Editing a nanobody against a nucleotidyltransferase substrate binding protein

The target was a nucleotidyltransferase substrate binding protein (TIGR01987 family) from Bacteroidota.

Target sequence: MKRKEEKIDQLNEALKLGQVHCDRMNFAFGKIKHFFPLSRDKYLSVSSEDMSFFDQLIFRFSKLQDSMGHKLFPSVLEFLEEDVRGVSFIDILGKLEELNYLKDKNVWLQLRETRNIVTHEYPFVTDQVIDGLNLLFEHCQVLTDVFYHMKMKAEEKYLTL

Starting nanobody, numbered sequentially rather than by an antibody scheme: QLQLVESGGGLVQAGGSLRLSCTASGSADDMGWFRQGPGKEREFVAYINSDGDIKYYADSVKGRFTISRDNAKNTLYLQMNSLKSEDTAVYYCAADTEDSPLLDVWGKGTRVTVSS

Predicted complex (target, then binder):
């Protein structure tokens, strides 16, 4: 069993990593939001400079989710004195939802599906990629809200210690 | 150590508005507002990142409260509209320094009372 200090340090590391991904995702979002809703013609007209912000948006959308699922979700549960050993990912989501650290686990699963749709064929110019980018763009705020909800619930828990 | 001083609290009628301010003694990174109602635990209200481009609100205040900051003045704001009796609380300004992802510096609070 990990000591209390080690669980707190682990949680802080996971929050810091998620914060970096979230900040950089939203920075890229701000740079390219004027292209959305995206069409094939708009996408083909994107400059090399602006394409780098599309790359950053997609990368950070994916990395924020990866760091949350692999690091933040287990770290939150251990911080709350829940045993995560041998617990399936679906059961981790269920525990987080029960504790109100995740408002809706199905929203999380939708965010992962959006990531998968885009990353499968990006950067190729297909209707599926264009539709996926429009969905990913809309889901950036949703993902940001999921991250900050969990962060602020953790902050509230700290105040009780 | 960074110091935070809240102001702007007071008595207001339900449906009214108040603007809270929090002046920091130096540069702060991320900032936020929490509140503690009578007999309740301190709860999150609103959060803003250092650049001001990410804002997050508790569901109970979303659409009614607006967080903002003026980094040139080291000042955080909370515009509170359509106030309800449930908003009665001591409101606390909080900030982090660059070394912590959690808000770890707190002001002493400013009291807001919403009468019906």
């Amino acid at each position: 069993m990990k000591r209390k200090e080690e669980k707190i340090d682990q949680l802080n590391e996971a929050l810091k990593l998620g914060q970096v991904h979230c900040d950089r995702m939203n920075f890229a979002f701000g740079k390219i939001k004027h292209f959305f809703p995206l069409s094939r013609d708009k996408y083909l007209s994107v400059s090399s400079e602006d394409m780098s912000f599309f790359d950053q948006l997609i990368f950070r959308f994916s990395k924020l989710q990866d760091s949350m699922g692999h690091k933040l979700f287990p770290s939150v549960l251990e911080f709350l004195e829940e045993d995560v050993r041998g617990v399936s990912f679906i059961d981790i989501l269920g525990k987080l939802e029960e504790l109100n650290y995740l408002k809706d686990k199905n929203v999380w699963l939708q965010l992962r599906e959006t990531r998968n749709i885009v990353t499968h064929e990006y950067p190729f110019v297909t209707d599926q990629v264009i539709d996926g980018l429009n969905l990913l763009f809309e889901h950036c705020q949703v993902l940001t809200d999921v991250f900050y909800h969990m962060k602020m619930k953790a902050e509230e828990k700290y105040l009780t210690l | 150590q960074l110091q935070l001083v809240e102001s702007g609290g007071g008595l207001v009628q339900a449906g009214g508005s108040l603007r809270l301010s929090c002046t920091a003694s130096g540069s702060a990174d991320d900032m936020g507002w929490f509140r503690q109602g009578p007999g309740k635990e301190r709860e999150f209200v609103a959060y803003i990142n250092s650049d001001g481009d990410i804002k997050y609100y508790a569901d109970s205040v979303k659409g009614r409260f607006t967080i903002s900051r003026d980094n040139a003045k080291n000042t955080l704001y909370l515009q509170m509209n359509s106030l309800k009796s449930e908003d009665t609380a001591v409101y606390y300004c909080a900030a982090d320094t660059e070394d912590s992802p959690l808000l770890d510096v707190w002001g002493k609070g400013t009291r807001v009372t919403v009468s019906s």

All structures and effects on binding described here were computed predictions, not measurements.

The first mutant carried P101I, in the nanobody's CDR3 loop. The proline lay against target residues N12, L15 and K16, and its backbone hydrogen bonded to K151. The mutant scored below the starting design, which remained the baseline. Isoleucine also reached the target's Q19, but the hydrogen bond disappeared and nanobody Y47 no longer rested on K151. Those losses may have outweighed the added contact.

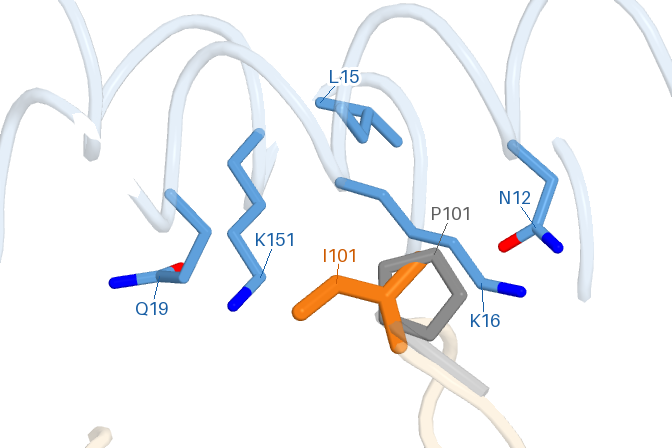
P101I beside target N12, L15, K16, Q19 and K151, with the old side chain in gray, the new one in orange and target residues in blue. Throughout, dashed lines are the polar contacts of just the one model drawn; the text follows the consensus of the predictions, so the two can differ.

Next came I54F in CDR2, where the isoleucine touched the target's D23, N26 and Y148. The predicted effect was negative. Phenylalanine kept Y148 and picked up T144 but left D23 and N26, while nanobody R42 lost touch with target L159. Isoleucine spanned neighboring helices, and the larger, flat ring seemed unable to do the same.

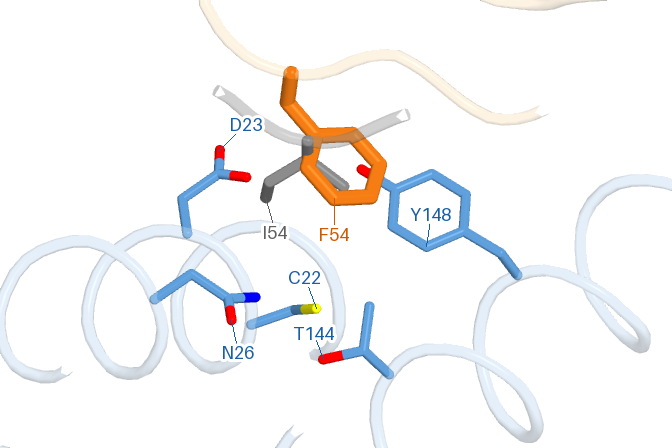
I54F with target D23, N26, T144 and Y148.

S100R replaced a CDR3 serine that had no consistent contact with the target. This mutant scored below the baseline. Arginine found no lasting partner either, and nanobody Y47 and I54 lost their packing against target K151 and N26, respectively. The long, charged side chain may have disturbed the fit while offering nothing in return.

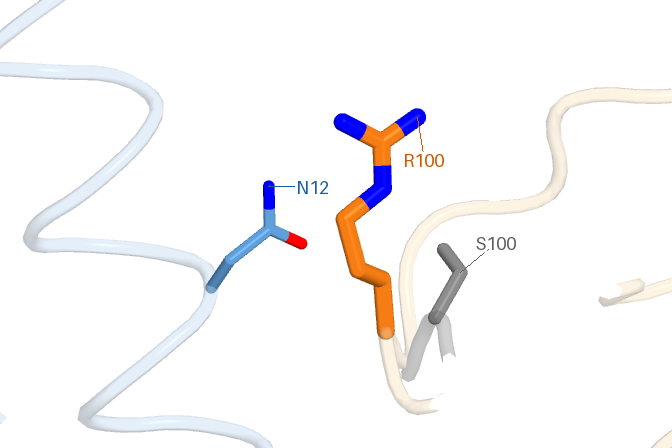
S100R near target N12.

The following mutant combined D99L, S100R and P101I. Of the old residues, only P101 had steadily engaged the target, at N12, L15, K16 and K151. The predicted effect was positive, and all three edits entered the baseline. The backbones of I101 and neighboring L102 now hydrogen bonded to target N12, and I101 lay against N12, L15, K16 and Q19. R100 grazed the target's I8, D9, N12 and Y158, while L99 had no regular partner. Since S100R and P101I had each scored lower alone, the edits probably reshaped the loop together, although D99L was never tested by itself.

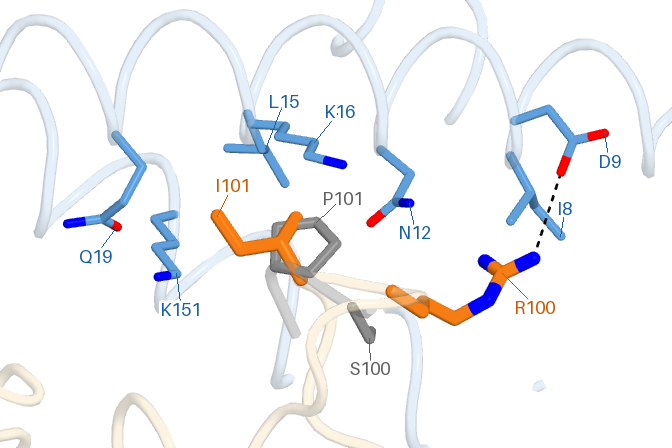
P101I and S100R with target I8, D9, N12, L15, K16 and Q19.

On this new baseline, I54F replaced an isoleucine that sat against target C22, N26 and Y148. The mutant scored below the baseline. The ring touched only T144 and Y148, and although nanobody F34 gained contact with target E156, that apparently did not make up for leaving the helix bearing C22 and N26.

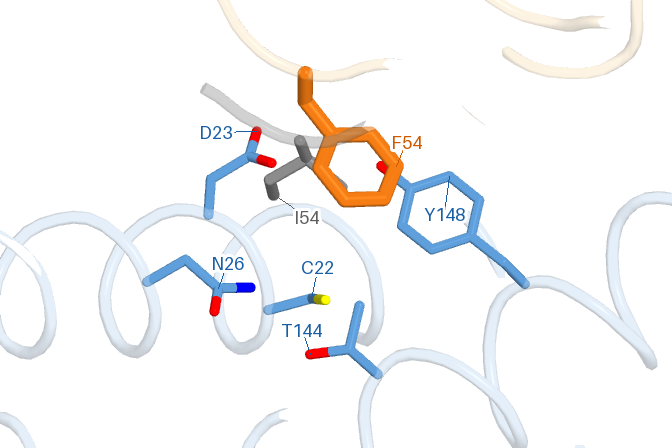
I54F among target C22, N26, T144 and Y148.

L103Y changed a CDR3 leucine that leaned on the target's E155 and hydrogen bonded to it through the backbone. Here the predicted effect was strongly negative. Tyrosine preserved both interactions, so the contacts did not explain the drop. One possibility is that the loop accommodated a bulky ring poorly at this position.

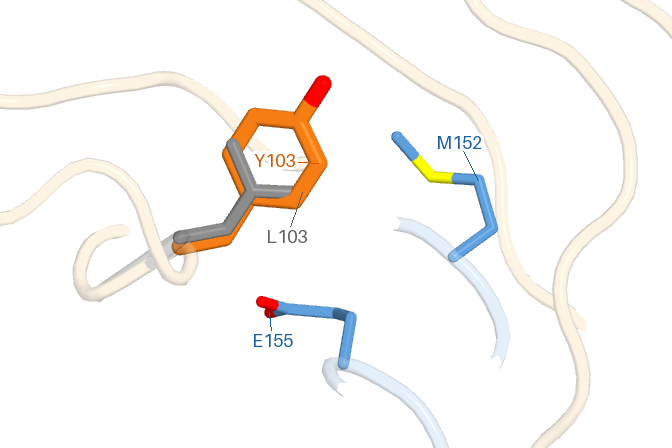
L103Y next to target M152 and E155.

I54F, E98A and L103G were then made together. I54 had contacted target C22, N26 and Y148, E98 in CDR3 had brushed K16, and L103 had held E155. The combination scored below the baseline. F54 shifted to target T144 and Y148, A98 still brushed K16, and G103 only skimmed E155 and Y158. Nanobody L102 gained target L11 and A154, while I101 stopped packing against N12. I54F was a plausible cause given its earlier results, but this mutant could not separate the edits.

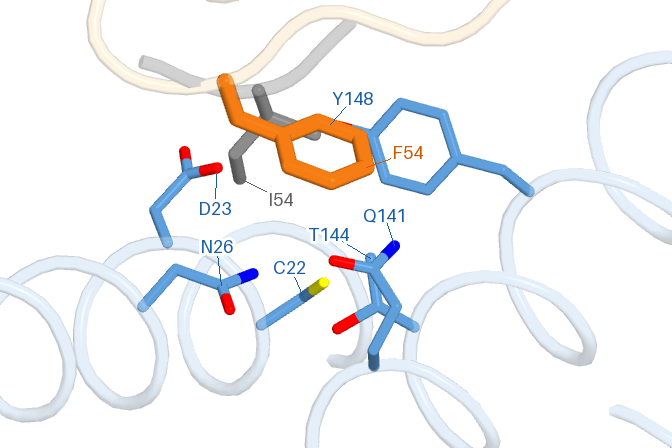
I54F alongside target C22, N26, Q141, T144 and Y148.

Y56R altered a tyrosine just past CDR2 that lay across the target's D145, Y148, H149 and M152. The mutant scored far below the baseline. Arginine formed a salt bridge with D145 and still touched Y148, but it gave up H149 and M152, and the salt bridge from nanobody D59 to target K103 also vanished. A new charge pair seemed a poor substitute for an aromatic ring covering this helix face.

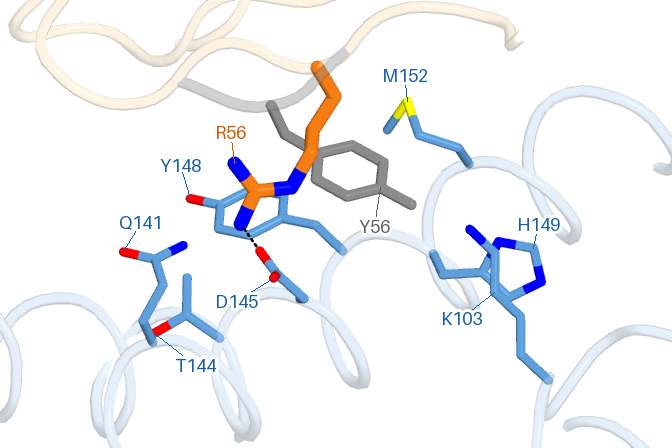
Y56R with target K103, D145, Y148, H149 and M152.

D53S, in CDR2, replaced an aspartate in faint contact with target N26 and F27. Its predicted effect was positive, and the edit was carried forward. Serine touched N26 only lightly, and the new proximity of nanobody D30 to target D23 paired like charges, so the contacts offered no clear explanation. Removing a negative charge from an acidic loop near the target's D23 may have helped.

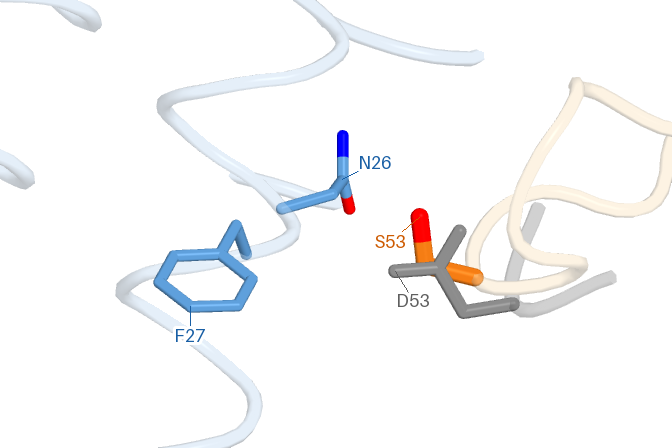
D53S beside target N26 and F27.

With serine now next door, I54F again replaced the isoleucine touching target C22, N26 and Y148. This mutant landed far below the baseline. Phenylalanine settled on T144 and Y148, and hydrogen bonds were lost between nanobody N49 and target D23 and between the nanobody's E98 backbone and target K16. Nanobody D30 moved away from the like charge of D23, but any relief was apparently too small to offset the looser hold on that helix.

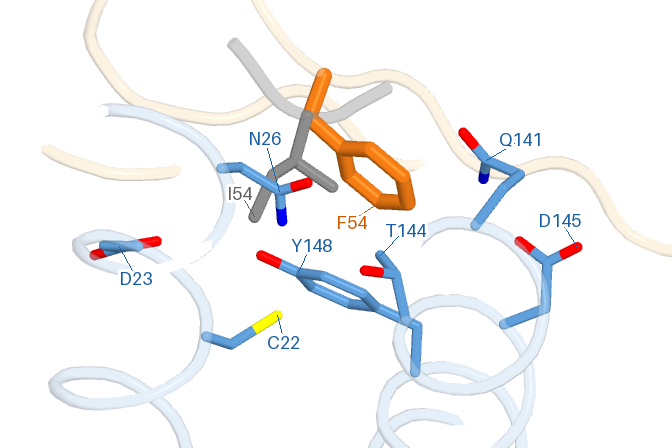
I54F with target C22, D23, N26, T144 and Y148.

Another mutant brought L99E, R100S and I101P into CDR3. In the baseline, L99 had no regular partner, R100 formed a salt bridge with target D9, and I101 touched N12, L15 and Q19, with a backbone hydrogen bond to N12. The predicted effect was strongly negative. E99 and S100 made no lasting contact, and proline returned to its original arrangement, bonded to target K151. The D9 salt bridge and the backbone bonds from positions 101 and 102 to N12 were gone, suggesting that this attachment mattered.

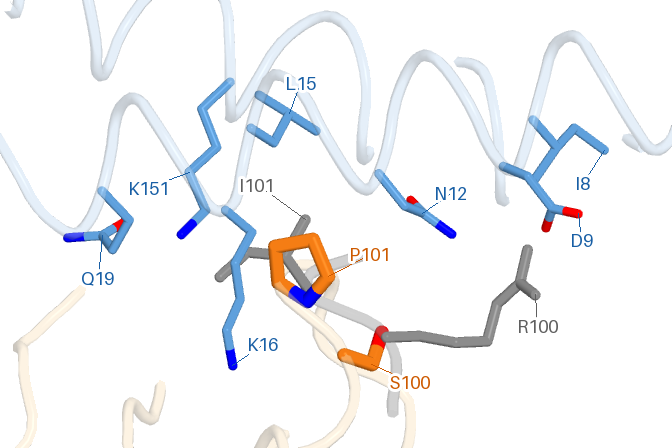
I101P and R100S near target D9, N12, L15, Q19 and K151.

The same stretch then received L99H, R100E and I101V, replacing the unengaged leucine, the arginine paired with target D9 and the isoleucine on N12, L15 and Q19. The result scored below the baseline. H99 grazed target K16, E100 grazed N12 and K16, and V101 rested on L15 and K16 without the backbone bond to N12. Nanobody N49 also lost its bond to target D23, and I54 left C22. Reversing the charge near D9 and shortening residue 101 could both have contributed.

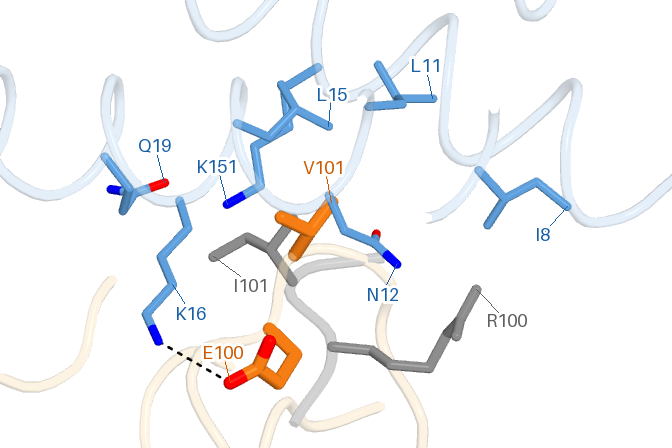
I101V and R100E with target N12, L15, K16 and Q19.

D104S changed an aspartate late in CDR3 that only just reached the target's Y158. The mutant scored about level with the baseline and was not kept. Serine had no persistent target contact, which suggested that neither side chain contributed much at this edge of the interface.

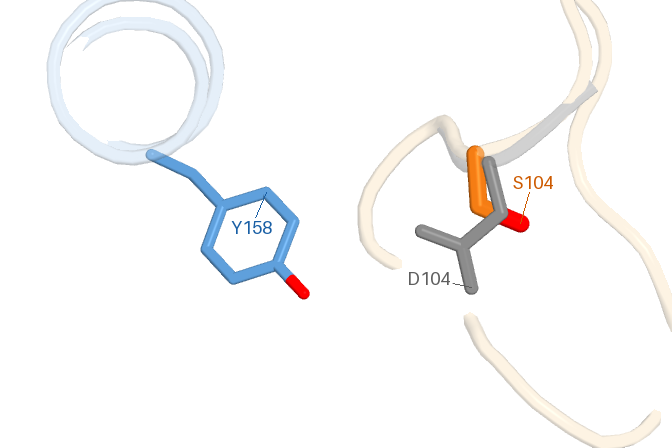
D104S near target Y158.

I54L, R100L and I101F edited CDR2 and CDR3 at once. I54 had sat against target C22, N26 and Y148, R100 had paired with D9, and I101 had touched N12, L15 and Q19. Together they had a large negative predicted effect. L54 traded target C22 for D23, and L100 lost the salt bridge and merely brushed N12. F101 kept the backbone bond to N12 while lying against L15, K16, Q19 and K151. The missing charge or the altered shapes might have been responsible, but no single edit could be blamed.

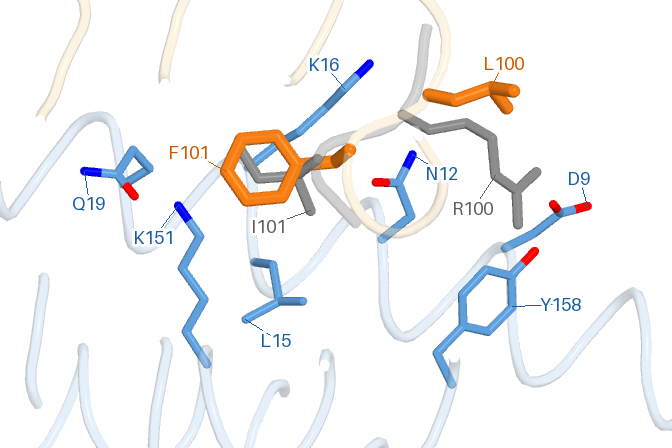
I101F and R100L among target D9, N12, L15, K16, Q19 and K151.

Y56R was next combined with the CDR3 edits D96N and I101W. Y56 had covered target D145, Y148, H149 and M152, D96 had formed a salt bridge with K151 while sitting near the like charge of E155, and I101 had engaged N12, L15 and Q19. The mutant scored far below the baseline. It could not be placed reliably on the target, so no new contacts could be read. Y56R had been costly alone, and removing a salt bridge and adding a bulky tryptophan may have compounded the damage.

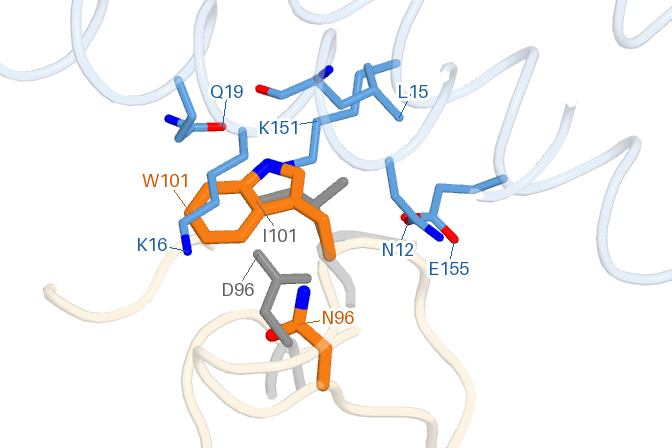
I101W and D96N with target N12, L15, Q19, K151 and E155.

L103G was then made alone, removing the leucine that rested on target E155 and bonded to it through the backbone. The predicted effect was positive, and the edit joined the baseline. Glycine only skimmed E155 and Y158, but nanobody D30 gained a hydrogen bond to target Y148, and I54 added contact with T144. A small, flexible residue may have let the nanobody settle better elsewhere, which would also fit the poor result with tyrosine. In the earlier combination with I54F and E98A, any such benefit had probably been masked.

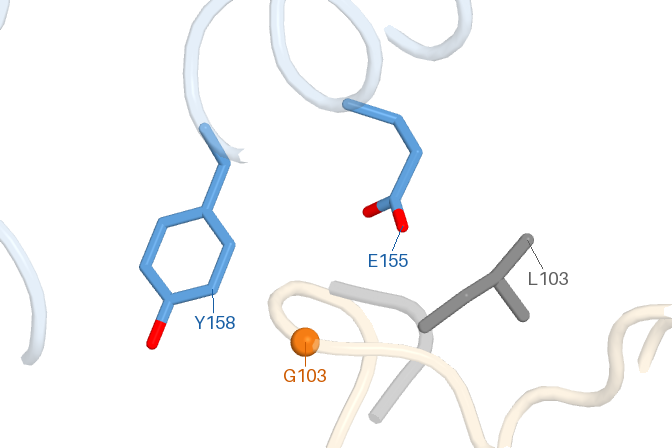
L103G beside target E155 and Y158.

I54F was made on this baseline too, where the isoleucine contacted target C22, N26, T144 and Y148. It scored far below the baseline. Phenylalanine touched Q141, T144 and Y148, all on the same helix, and nanobody N49 lost its hydrogen bond to target D23. Once more, the ring appeared to break a bridge between helices.

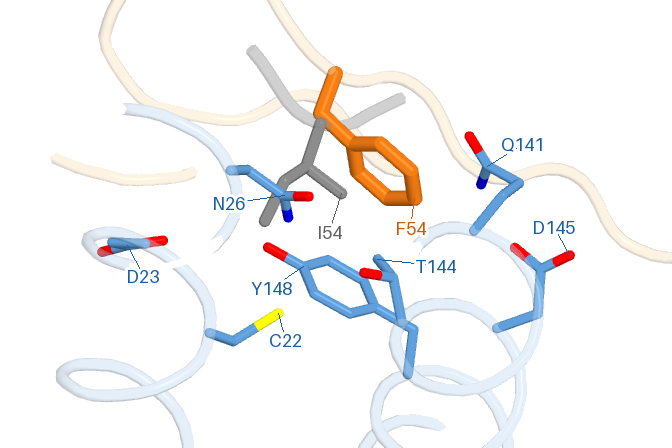
I54F amid target C22, D23, N26, Q141, T144 and Y148.

The best design overall carried D53S, D99L, S100R, P101I and L103G. It scored far above the starting nanobody, and its interface was predicted with confidence.

Final sequence: QLQLVESGGGLVQAGGSLRLSCTASGSADDMGWFRQGPGKEREFVAYINSDGSIKYYADSVKGRFTISRDNAKNTLYLQMNSLKSEDTAVYYCAADTELRILGDVWGKGTRVTVSS

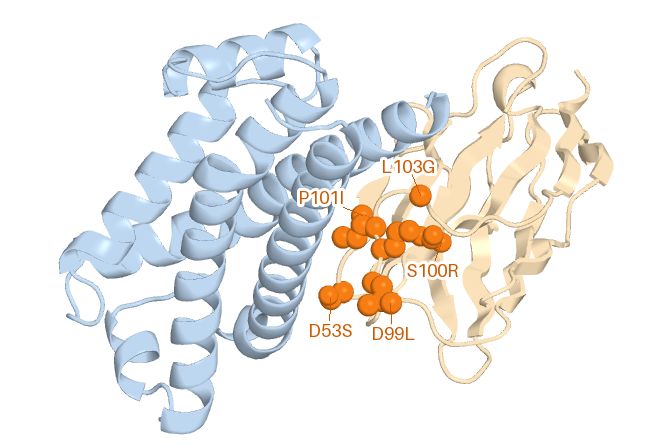
The whole final complex, with the target in pale blue, the nanobody in pale orange and the side chains that differ from the start as orange spheres.

The predictions favored a binder that spread hydrophobic and aromatic side chains across this target's helices. Nanobody position 54 did best with isoleucine, linking target C22 and N26 to T144 and Y148, and position 56 with tyrosine, over D145, Y148 and H149. Nanobody F34, R42, F44, Y47, L102 and W106 covered much of the target surface from Y148 to L159, although they were never edited. Around this packing, nanobody D30 and D96 paired with target K151, D59 paired with K103, and N49 hydrogen bonded to D23.

In CDR3, the predictions favored L99, R100 and I101 as a set, with isoleucine against target L15 and the backbone at 101 and 102 bonded to N12. R100 could reach target D9, though that salt bridge was not a steady feature of the final complex. Small residues were preferred beside the main contacts, with serine at nanobody position 53 and glycine at 103. The changes to avoid, by these predictions, were phenylalanine at 54, arginine at 56, tyrosine at 103, and breaking up the set at 99 to 101.